# Mutating a nanobody against a cyanobacterial nucleotidyltransferase domain protein

The starting design is a 123-residue nanobody that rests all three CDR loops on a polymerase beta nucleotidyltransferase domain-containing protein from Cyanophyceae. Every complex here is modelled, so structures and binding outcomes alike are predictions rather than measurements.

Target: MAFSTHLLDARLARERKQNEQTRQQLLQETLDWLTANAQRYGISSGYLFGSVIEPNRFTQRSDVDLAVETHKTGNICGLMGALSAHLCRDVDCVPLDQCHFAAKIRDIGLIWTAKD

Starting design: EVQLVESGGGLVQPGGSLRLSCAASGFTLRFYFMSWVRQAPGKGLEWIGVIYLSGKTDYNPSLKSLVTISRDNSKNTLYLQMNSLRAEDTATYYCARLAGPPLSLGSPDYDIWGQGTTVTVSS

Folding the sequences together gives this model.
């Protein structure tokens, strides 16, 4: 069978474009949800990080990675469960004050704040 | 369609200031790392700086005192403020979208470029 790189290249390009559209949609949905709901869990700000904020690295199997600025009594587990249910996707959520790579997250992550 | 459109270039006297704009369409600007790059006539590309998802900026050390990158997420627009312009700042200025996070080991890969806007610094 003759090798045909043009057809494979076109398919891969469409898949990358679709994954990028999905990533942007998921980012917007996540930001909208956090803006409206995070305060219910005692959490007012944080960052998205990981593959969801990396262009061309996000796939259908990727988690949403979330880091939060906690107010001591923030219900991180409650927020994580509710967001995961809303997105129908795994969400990993860590407090920034317990994260060894917090400086990197603050450097390159996508910042979010909840509405008062 | 995904597009970047620069504007604000023109003729300016030495010592003057200029703000360039880069309007993004077809994608959400704040979800990407973005750069300004320039090319003087007959020269290669020169990186000016990058803005991160957090809003943090990093600059070419030789230009850091002269330029400021900012963005307005509500207008989906990136800006380059340039001050104390000199004849050697005459160039075509491009905004570009990075294909991934800024790389510590090499030149960034850009997947979308604007058409450029020309700045001429002359008496």
């Amino acid at each position: 069978m003759a090798f045909s790189t043009h057809l494979l290249d076109a398919r891969l390009a469409r898949e990358r474009k679709q994954n990028e559209q999905t990533r942007q949609q998921l980012l917007q949905e996540t930001l909208d949800w956090l803006t409206a709901n995070a305060q219910r869990y005692g959490i007012s700000s944080g960052y998205l990080f990981g593959s969801v904020i990396e262009p061309n690295r996000f796939t259908q199997r990727s988690d949403v990675d979330l880091a939060v600025e906690t107010h001591k009594t923030g219900n991180i587990c409650g927020l994580m469960g509710a967001l995961s249910a809303h997105l129908c996707r795994d969400v990993d959520c860590v407090p920034l004050d317990q994260c060894h790579f917090a400086a990197k997250i603050r450097d390159i992550g996508l910042i979010w704040t909840a509405k008062d | 369609e995904v597009q970047l459109v620069e504007s604000g270039g023109g003729l300016v006297q030495p010592g003057g200031s200029l703000r360039l704009s880069c309007a993004a369409s077809g994608f959400t600007l704040r979800f990407y790392f973005m750069s300004w790059v320039r090319q003087a006539p007959g020269k290669g590309l020169e990186w000016i700086g990058v803005i991160y998802l957090s809003g943090k900026t990093d600059y070419n050390p030789s230009l850091k005192s002269l330029v400021t990158i900012s963005r307005d997420n509500s207008k989906n627009t990136l800006y380059l403020q340039m001050n104390s312009l000199r004849a050697e700042d005459t160039a075509t200025y491009y905004c570009a979208r990075l294909a991934g996070p800024p790389l510590s080991l090499g030149s960034p890969d850009y997947d979308i470029w604007g058409q450029g806007t020309t700045v001429t610094v002359s008496s």

Numbering runs sequentially along each chain, without an antibody scheme. CDR1 lies against the target helix carrying Glu20 to Leu31. CDR2 meets the target's Asp107 to Leu110, where a helix gives way to a strand, and CDR3 reaches the target loop from Glu54 to Asn56. Each trial mutates the running best, initially the starting design.

## Trial 1: R30V, A99V, P101E

Binder Arg30 hydrogen-bonds to the target's Ile111 backbone, binder Ala99 bonds through its backbone to target Asn56, and binder Pro101 rests against target Glu54. It is through these mutations that the binder is modified, and its predicted affinity falls.

Val30 trades the hydrogen bond for contact with target Leu110, while Val99 keeps its bond. Glu101 meets target Ile108 and forms a salt bridge with Lys104, but sits near the negative Glu54. Repulsion may contribute, as may the lost bond from binder Thr28 to target Gln24.

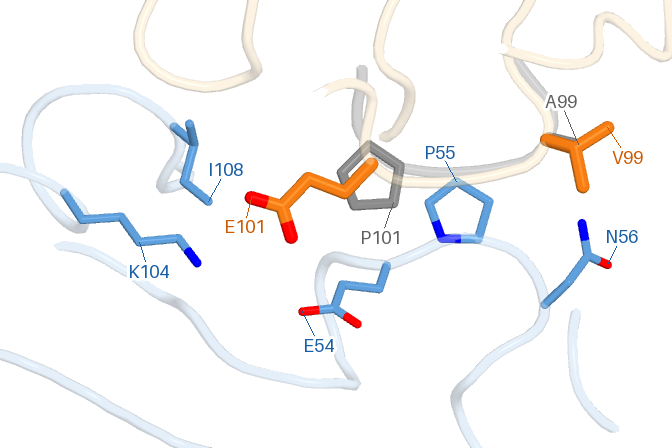
P101E and A99V near target Glu54, Asn56 and Lys104, with old side chains gray, new ones orange and target residues blue. Dashes in these pictures mark polar contacts in a single prediction; the text follows the consensus of the predictions, so the two can differ.

## Trial 2: Y52I, L53Y, G100Y

Binder Tyr52 contacts the target at Ile108, Leu53 at Ile53 and Leu110, and Gly100 faintly at Pro55. The set, applied to this binder, yields a far looser predicted binder. No reliable pose emerges; rearranging CDR2's bulk may spoil its hydrophobic fit.

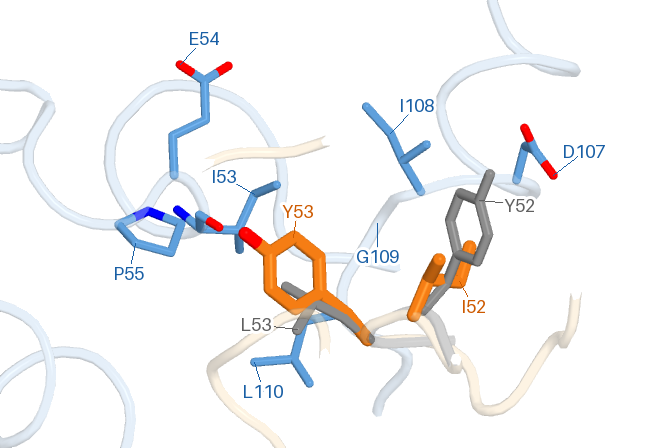
L53Y and Y52I, laid onto the earlier pose, near target Ile53, Ile108 and Leu110.

## Trial 3: Y32T, F33V, A99L

Binder Tyr32 hydrogen-bonds to target Glu20 and Gln24 and, with neighboring Phe33, covers target Pro55. Binder Ala99 bonds to target Asn56. Computed against the running best, the outcome is strongly negative for binding. The variant's placement is uncertain, but threonine and valine probably cannot reach as far as the rings.

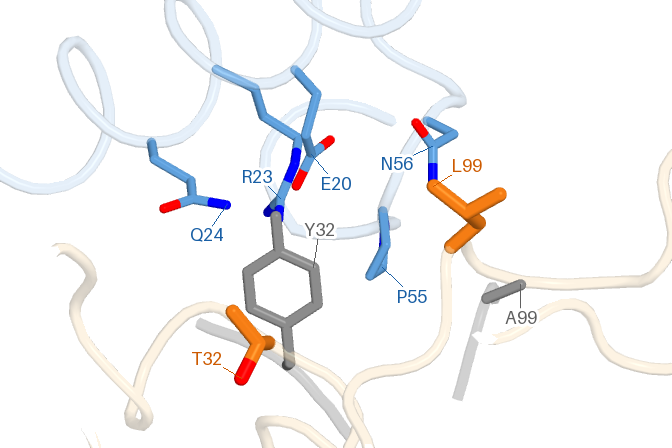
Y32T and A99L beside target Glu20, Gln24, Pro55 and Asn56.

## Trial 4: F31L, K56Y, G100W

Binder Phe31 nestles among target Gln24, Leu27, Gln28, Leu31 and Leu110. Binder Lys56 forms a salt bridge with target Asp107, and Gly100 grazes target Pro55. The prediction: a much worse binder. New contacts are unresolved, though losing both the Phe31 ring and a charge pair is plausibly costly.

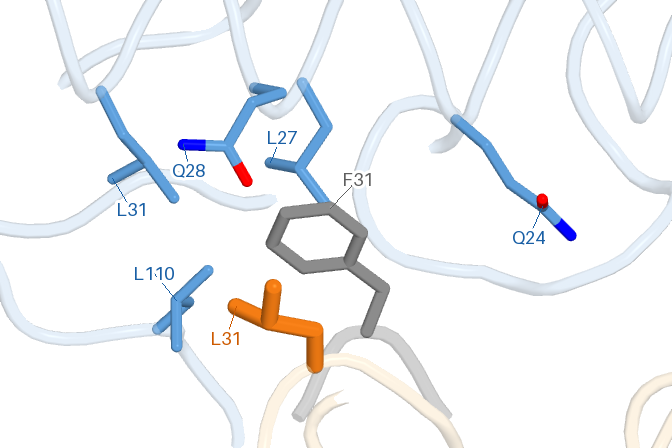
F31L among target Leu27, Leu31 and Leu110.

## Trial 5: A99S, G100K, D109E

In CDR3, Ala99 bonds to target Asn56, Gly100 skims target Pro55, and Asp109 has no lasting contact. The variant is predicted to gain affinity, and becomes the running best.

The new residues' contacts are unchanged. Elsewhere, binder Phe33 gains target Ile108, while Arg30 loses its bond to target Ile111. These shifts do not clearly explain the gain.

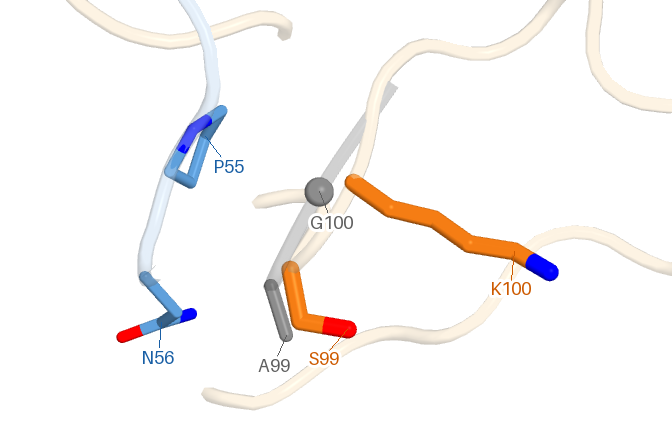
A99S and G100K beside target Pro55 and Asn56.

## Trial 6: F31Y, Y52N, L53I

Binder Phe31 occupies the target's leucine patch (Leu27, Leu31, Leu110), while Tyr52 and Leu53 cover target Ile108, Ile53 and Leu110. The variant's predicted affinity, set against the running best, comes out far behind. It has no dependable pose; the added hydroxyl and amide may suit these greasy surfaces poorly.

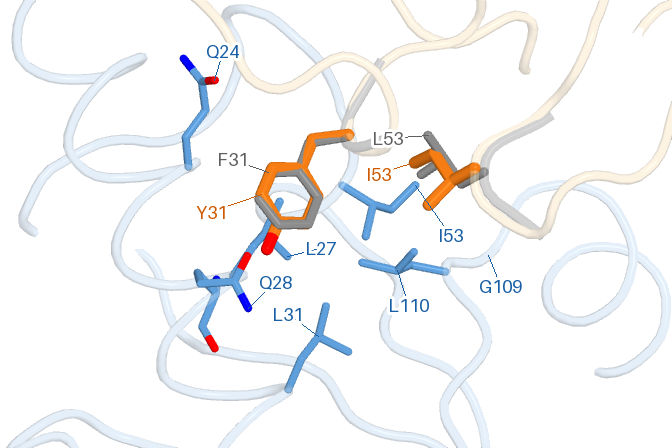
F31Y and L53I, overlaid on the earlier pose, near target Leu27, Ile53 and Leu110.

## Trial 7: L98G, S99H, K100S

Binder Leu98 and Lys100 brush target Pro55, and the Ser99 backbone bonds to target Asn56. With these mutations, predicted affinity falls sharply. The model settles on no arrangement. Glycine may loosen CDR3, or histidine may crowd the target loop.

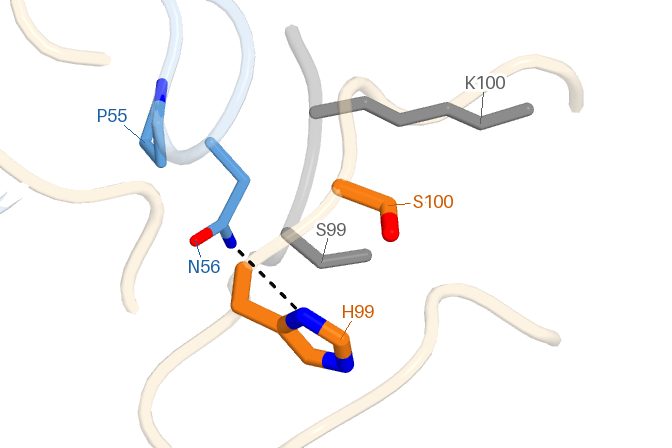
S99H and K100S beside target Pro55 and Asn56.

## Trial 8: F27H, F31L, Y32K

In CDR1, Phe27 grazes target Gln24, Phe31 fills the leucine patch, and Tyr32 bonds to target Glu20 and Gln24. Replacing them yields a far looser predicted binder. The pose is unresolved, perhaps because CDR1 gives up so much aromatic surface.

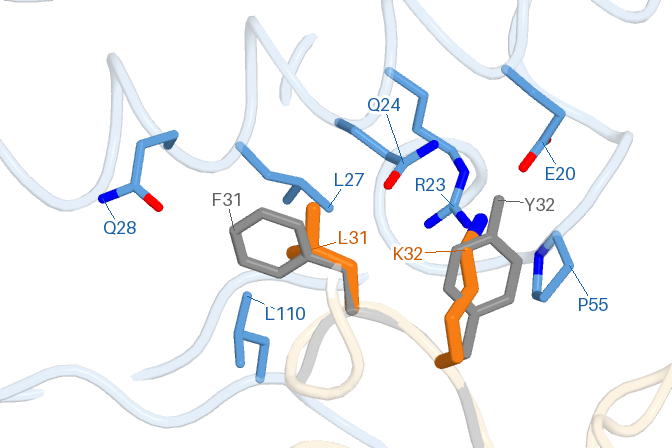
F31L and Y32K, laid onto the earlier pose, near target Glu20, Gln24 and Leu27.

## Trial 9: K56Y, S99I, P101H

Binder Lys56, Ser99 and Pro101 engage target Asp107, Asn56 and Glu54, respectively. Computed against the running best, the result is strongly negative for binding. No trustworthy contacts emerge. Tyrosine cannot replace the salt bridge, and the bulkier CDR3 residues may fit poorly.

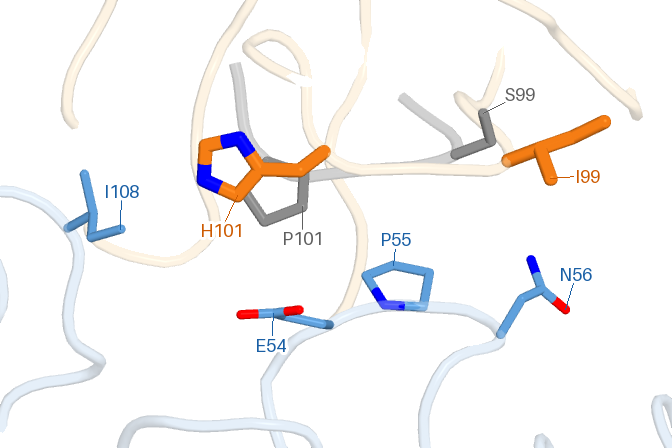
S99I and P101H near target Glu54, Asn56 and Ile108.

## Trial 10: F31Y, Y52W, K56R

Binder Phe31 sits in the leucine patch, Tyr52 against target Ile108, and Lys56 against target Asp107. The modelled result: a much worse binder. Although each swap is conservative, no clear pose forms. A hydroxyl among the target's leucines is one possible cause.

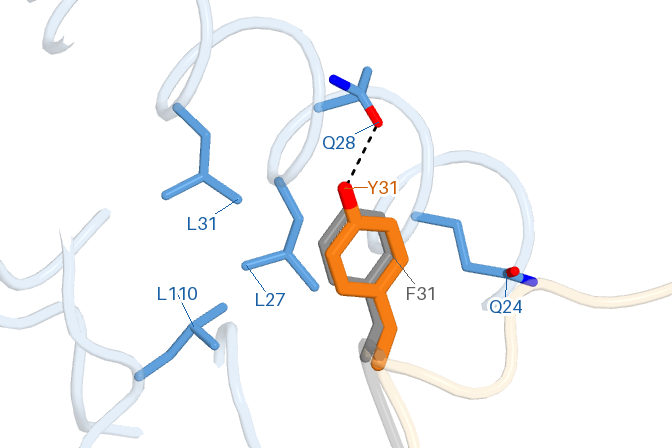
F31Y among target Leu27, Leu31 and Leu110.

## Trial 11: F27H, F31G, S99A

Binder Phe27 lightly touches target Gln24, Phe31 covers the leucine patch, and Ser99 bonds to target Asn56. The variant is expected to lose much of its affinity. It cannot be placed reliably. Since Ala99 only restores the starting residue, suspicion falls on the lost phenylalanines.

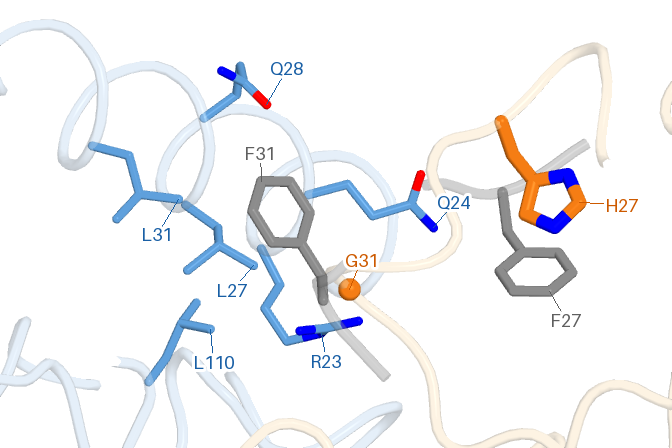
F31G and F27H near target Gln24, Leu27 and Leu110.

## Trial 12: Y32F, L103G, E109G

Binder Tyr32 bonds to target Glu20 and Gln24, Leu103 leans on target Ile108, and Glu109 has no steady partner on the target. The variant's predicted affinity comes out behind the running best.

Phe32 still lies against target Gln24 and Pro55 but, lacking the hydroxyl, loses the hydrogen bonds. Neither glycine holds the target. Binder Arg30 regains its bond to target Ile111, while Thr28 loses its own to target Gln24. The losses probably outweigh that recovery.

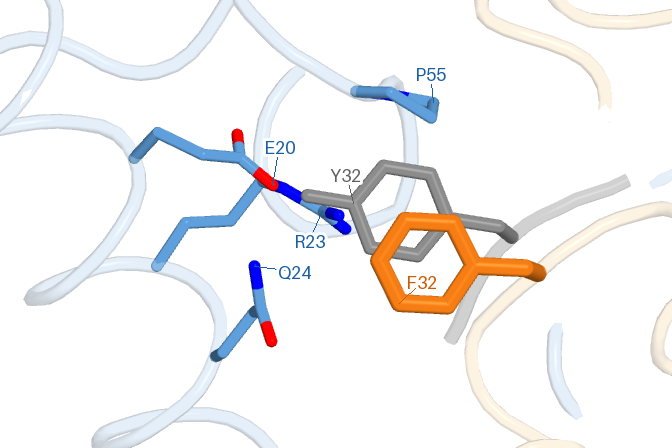
Y32F beside target Glu20, Gln24 and Pro55.

## Trial 13: L53W, P101A, L103S

Binder Leu53 meets the target at Ile53 and Leu110, Pro101 at Glu54, and Leu103 at Ile108. Through these mutations, predicted affinity falls steeply. No convincing pose remains. Tryptophan may be too large for its site, while CDR3 sheds nonpolar surface.

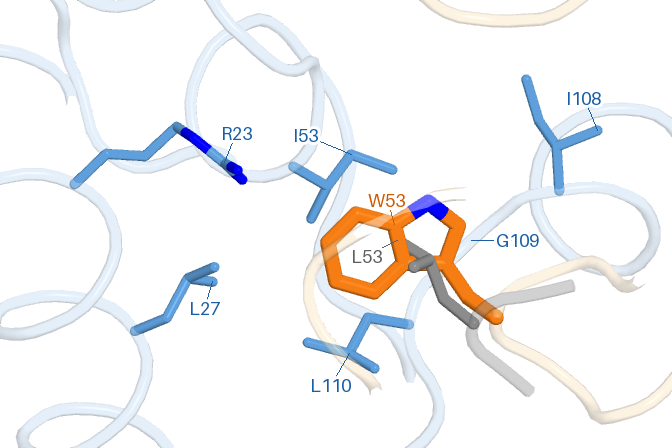
L53W near target Ile53, Ile108 and Leu110.

## Trial 14: F31M, Y32M, S54I

Binder Phe31 and Tyr32 hold the target helix around Gln24, while Ser54 here only skirts target Asp107, Gly109 and Ile111. The set, applied to this binder, yields far looser predicted binding. Contacts are uncertain, but flexible methionines probably mimic neither the flat rings nor the tyrosine hydroxyl.

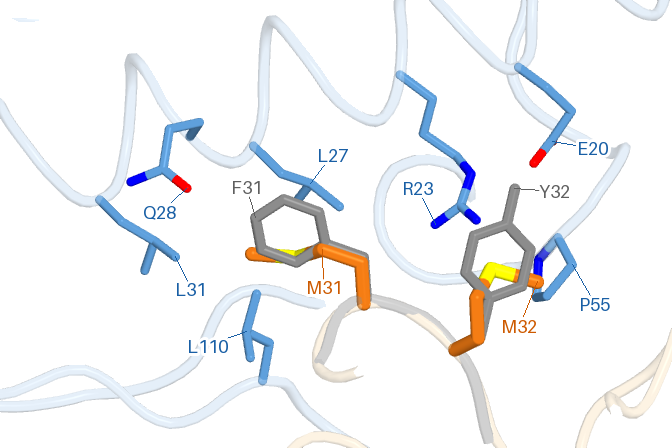
F31M and Y32M, overlaid on the earlier pose, near target Glu20, Leu27 and Pro55.

## Trial 15: K100G, P101L, L105P

In CDR3, Lys100 grazes target Pro55, Pro101 rests on target Glu54, and Leu105 makes no lasting contact. Computed against the running best, the outcome is heavily negative for binding. The pose is undefined. Adding glycine and relocating a proline may reshape the loop.

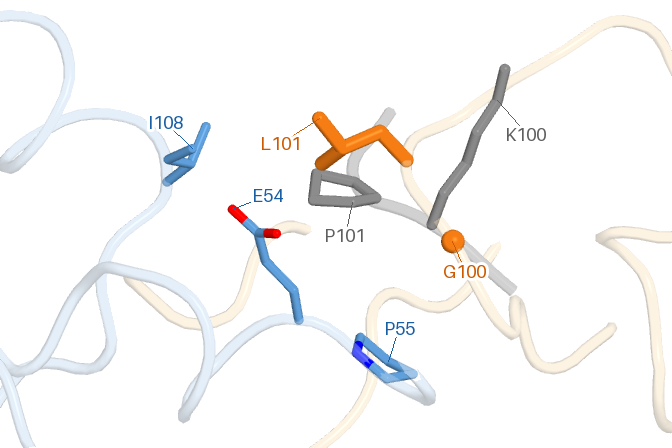
P101L and K100G near target Glu54, Pro55 and Ile108.

## Trial 16: L29I, Y52W, P101L

Binder Leu29 has no steady target contact, while Tyr52 touches target Ile108 and Pro101 touches target Glu54. The prediction: a better binder, and the new running best.

Ile29 stays off the interface. Trp52 spans target Asp107 and Ile108, and Leu101 spans target Glu54 and Ile108. Binder Leu53 gains a backbone hydrogen bond to Ile108, although binder Phe33 loses touch with it. Fuller burial of this isoleucine may explain the gain. Y52W and P101L also appear in trials 10 and 15, so those losses likely depend on the accompanying mutations.

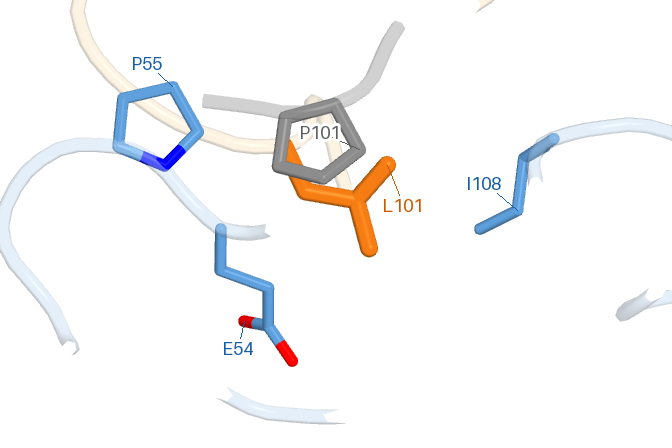
P101L beside target Glu54, Pro55 and Ile108.

## Trial 17: L103P, G106E, P108L

In the running best, binder Leu103, Gly106 and Pro108 all lack steady target contacts. The variant is predicted to gain affinity, and is carried forward. The new residues also stay off the target, so contacts do not explain the result; an effect on CDR3's shape is possible.

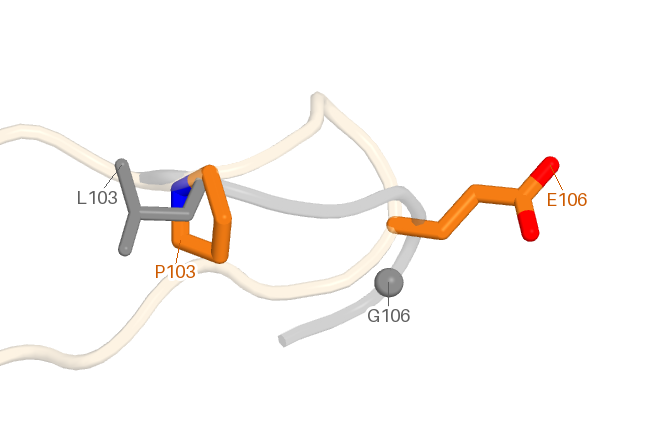
L103P and G106E, with no target residue near enough to draw.

## Trial 18: L53E, S54W, S99W

Binder Leu53 covers target Ile53 and Leu110, Ser54 bonds to the target backbone at Asp107 and Gly109, and Ser99 bonds to target Asn56. Predicted affinity, set against the running best, comes out far behind. No credible pose appears. A charge on a hydrophobic surface and large rings replacing serines could each be responsible.

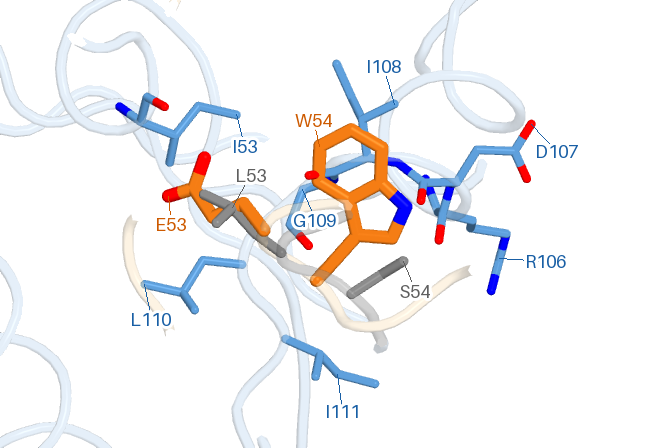
S54W and L53E, laid onto the earlier pose, near target Ile53, Asp107 and Leu110.

## Trial 19: F27L, Y32L, L98I

Binder Phe27 and Leu98 brush target Gln24 and Pro55, respectively, and Tyr32 bonds to target Glu20 and Gln24. With the binder so modified, predicted affinity falls greatly.

Leu32 keeps only glancing contact with the helix, Leu27 meets target Glu20, and Ile98 still grazes target Pro55. Binder Phe33 gains target Ile53 and Ile108, and binder Arg97 forms a salt bridge with target Glu20. These additions apparently cannot offset the tyrosine's lost bonds and packing.

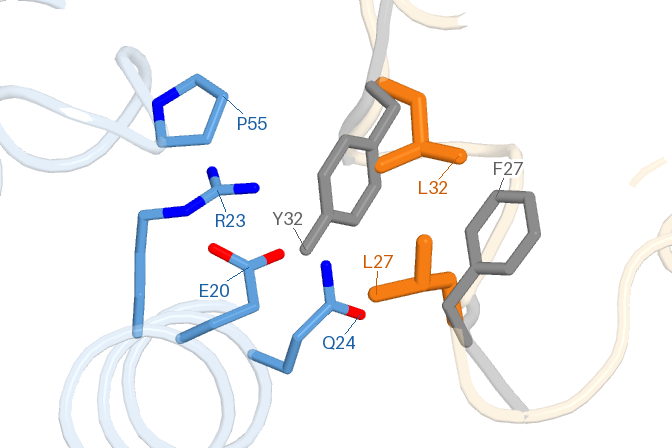
Y32L and F27L near target Glu20, Gln24 and Pro55.

## The final design

The overall best comes from trial 17 and is predicted to bind far better than the start. It carries L29I, Y52W, A99S, G100K, P101L, L103P, G106E, P108L and D109E.

Final design: EVQLVESGGGLVQPGGSLRLSCAASGFTIRFYFMSWVRQAPGKGLEWIGVIWLSGKTDYNPSLKSLVTISRDNSKNTLYLQMNSLRAEDTATYYCARLSKLPPSLESLEYDIWGQGTTVTVSS

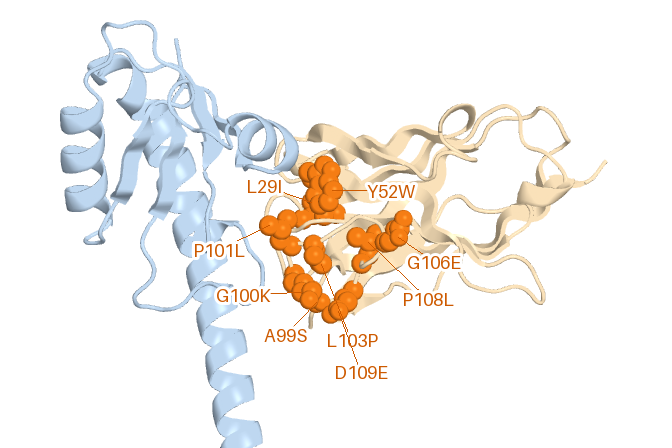
The final complex, with the target pale blue, the binder pale orange and side chains that differ from the start as orange spheres.

## What this target wants from a binder

No mutation is tested alone, so preferences at single positions are inferences. In CDR1, the predictions favor Phe31, a nonpolar ring for the target's leucine patch, and Tyr32, whose ring covers target Pro55 while its hydroxyl reaches target Glu20 and Gln24. Binder Thr28 and Arg30 add supporting hydrogen bonds.

In CDR2, they favor a medium hydrophobic Leu53, a small polar Ser54 against the target backbone, and a positive Lys56 opposite target Asp107. Binder Trp52 and Leu101 together appear to suit target Ile108. Binder position 99 bonds through its backbone and fares best when small.

The predictions disfavor replacing binder Phe31 or Tyr32, even conservatively, putting bulk or charge at 53, enlarging 54 or 99, giving up Lys56, and placing an acid beside target Glu54. Parts of CDR3 away from the interface are worth varying, since predicted binding can improve there without new contacts.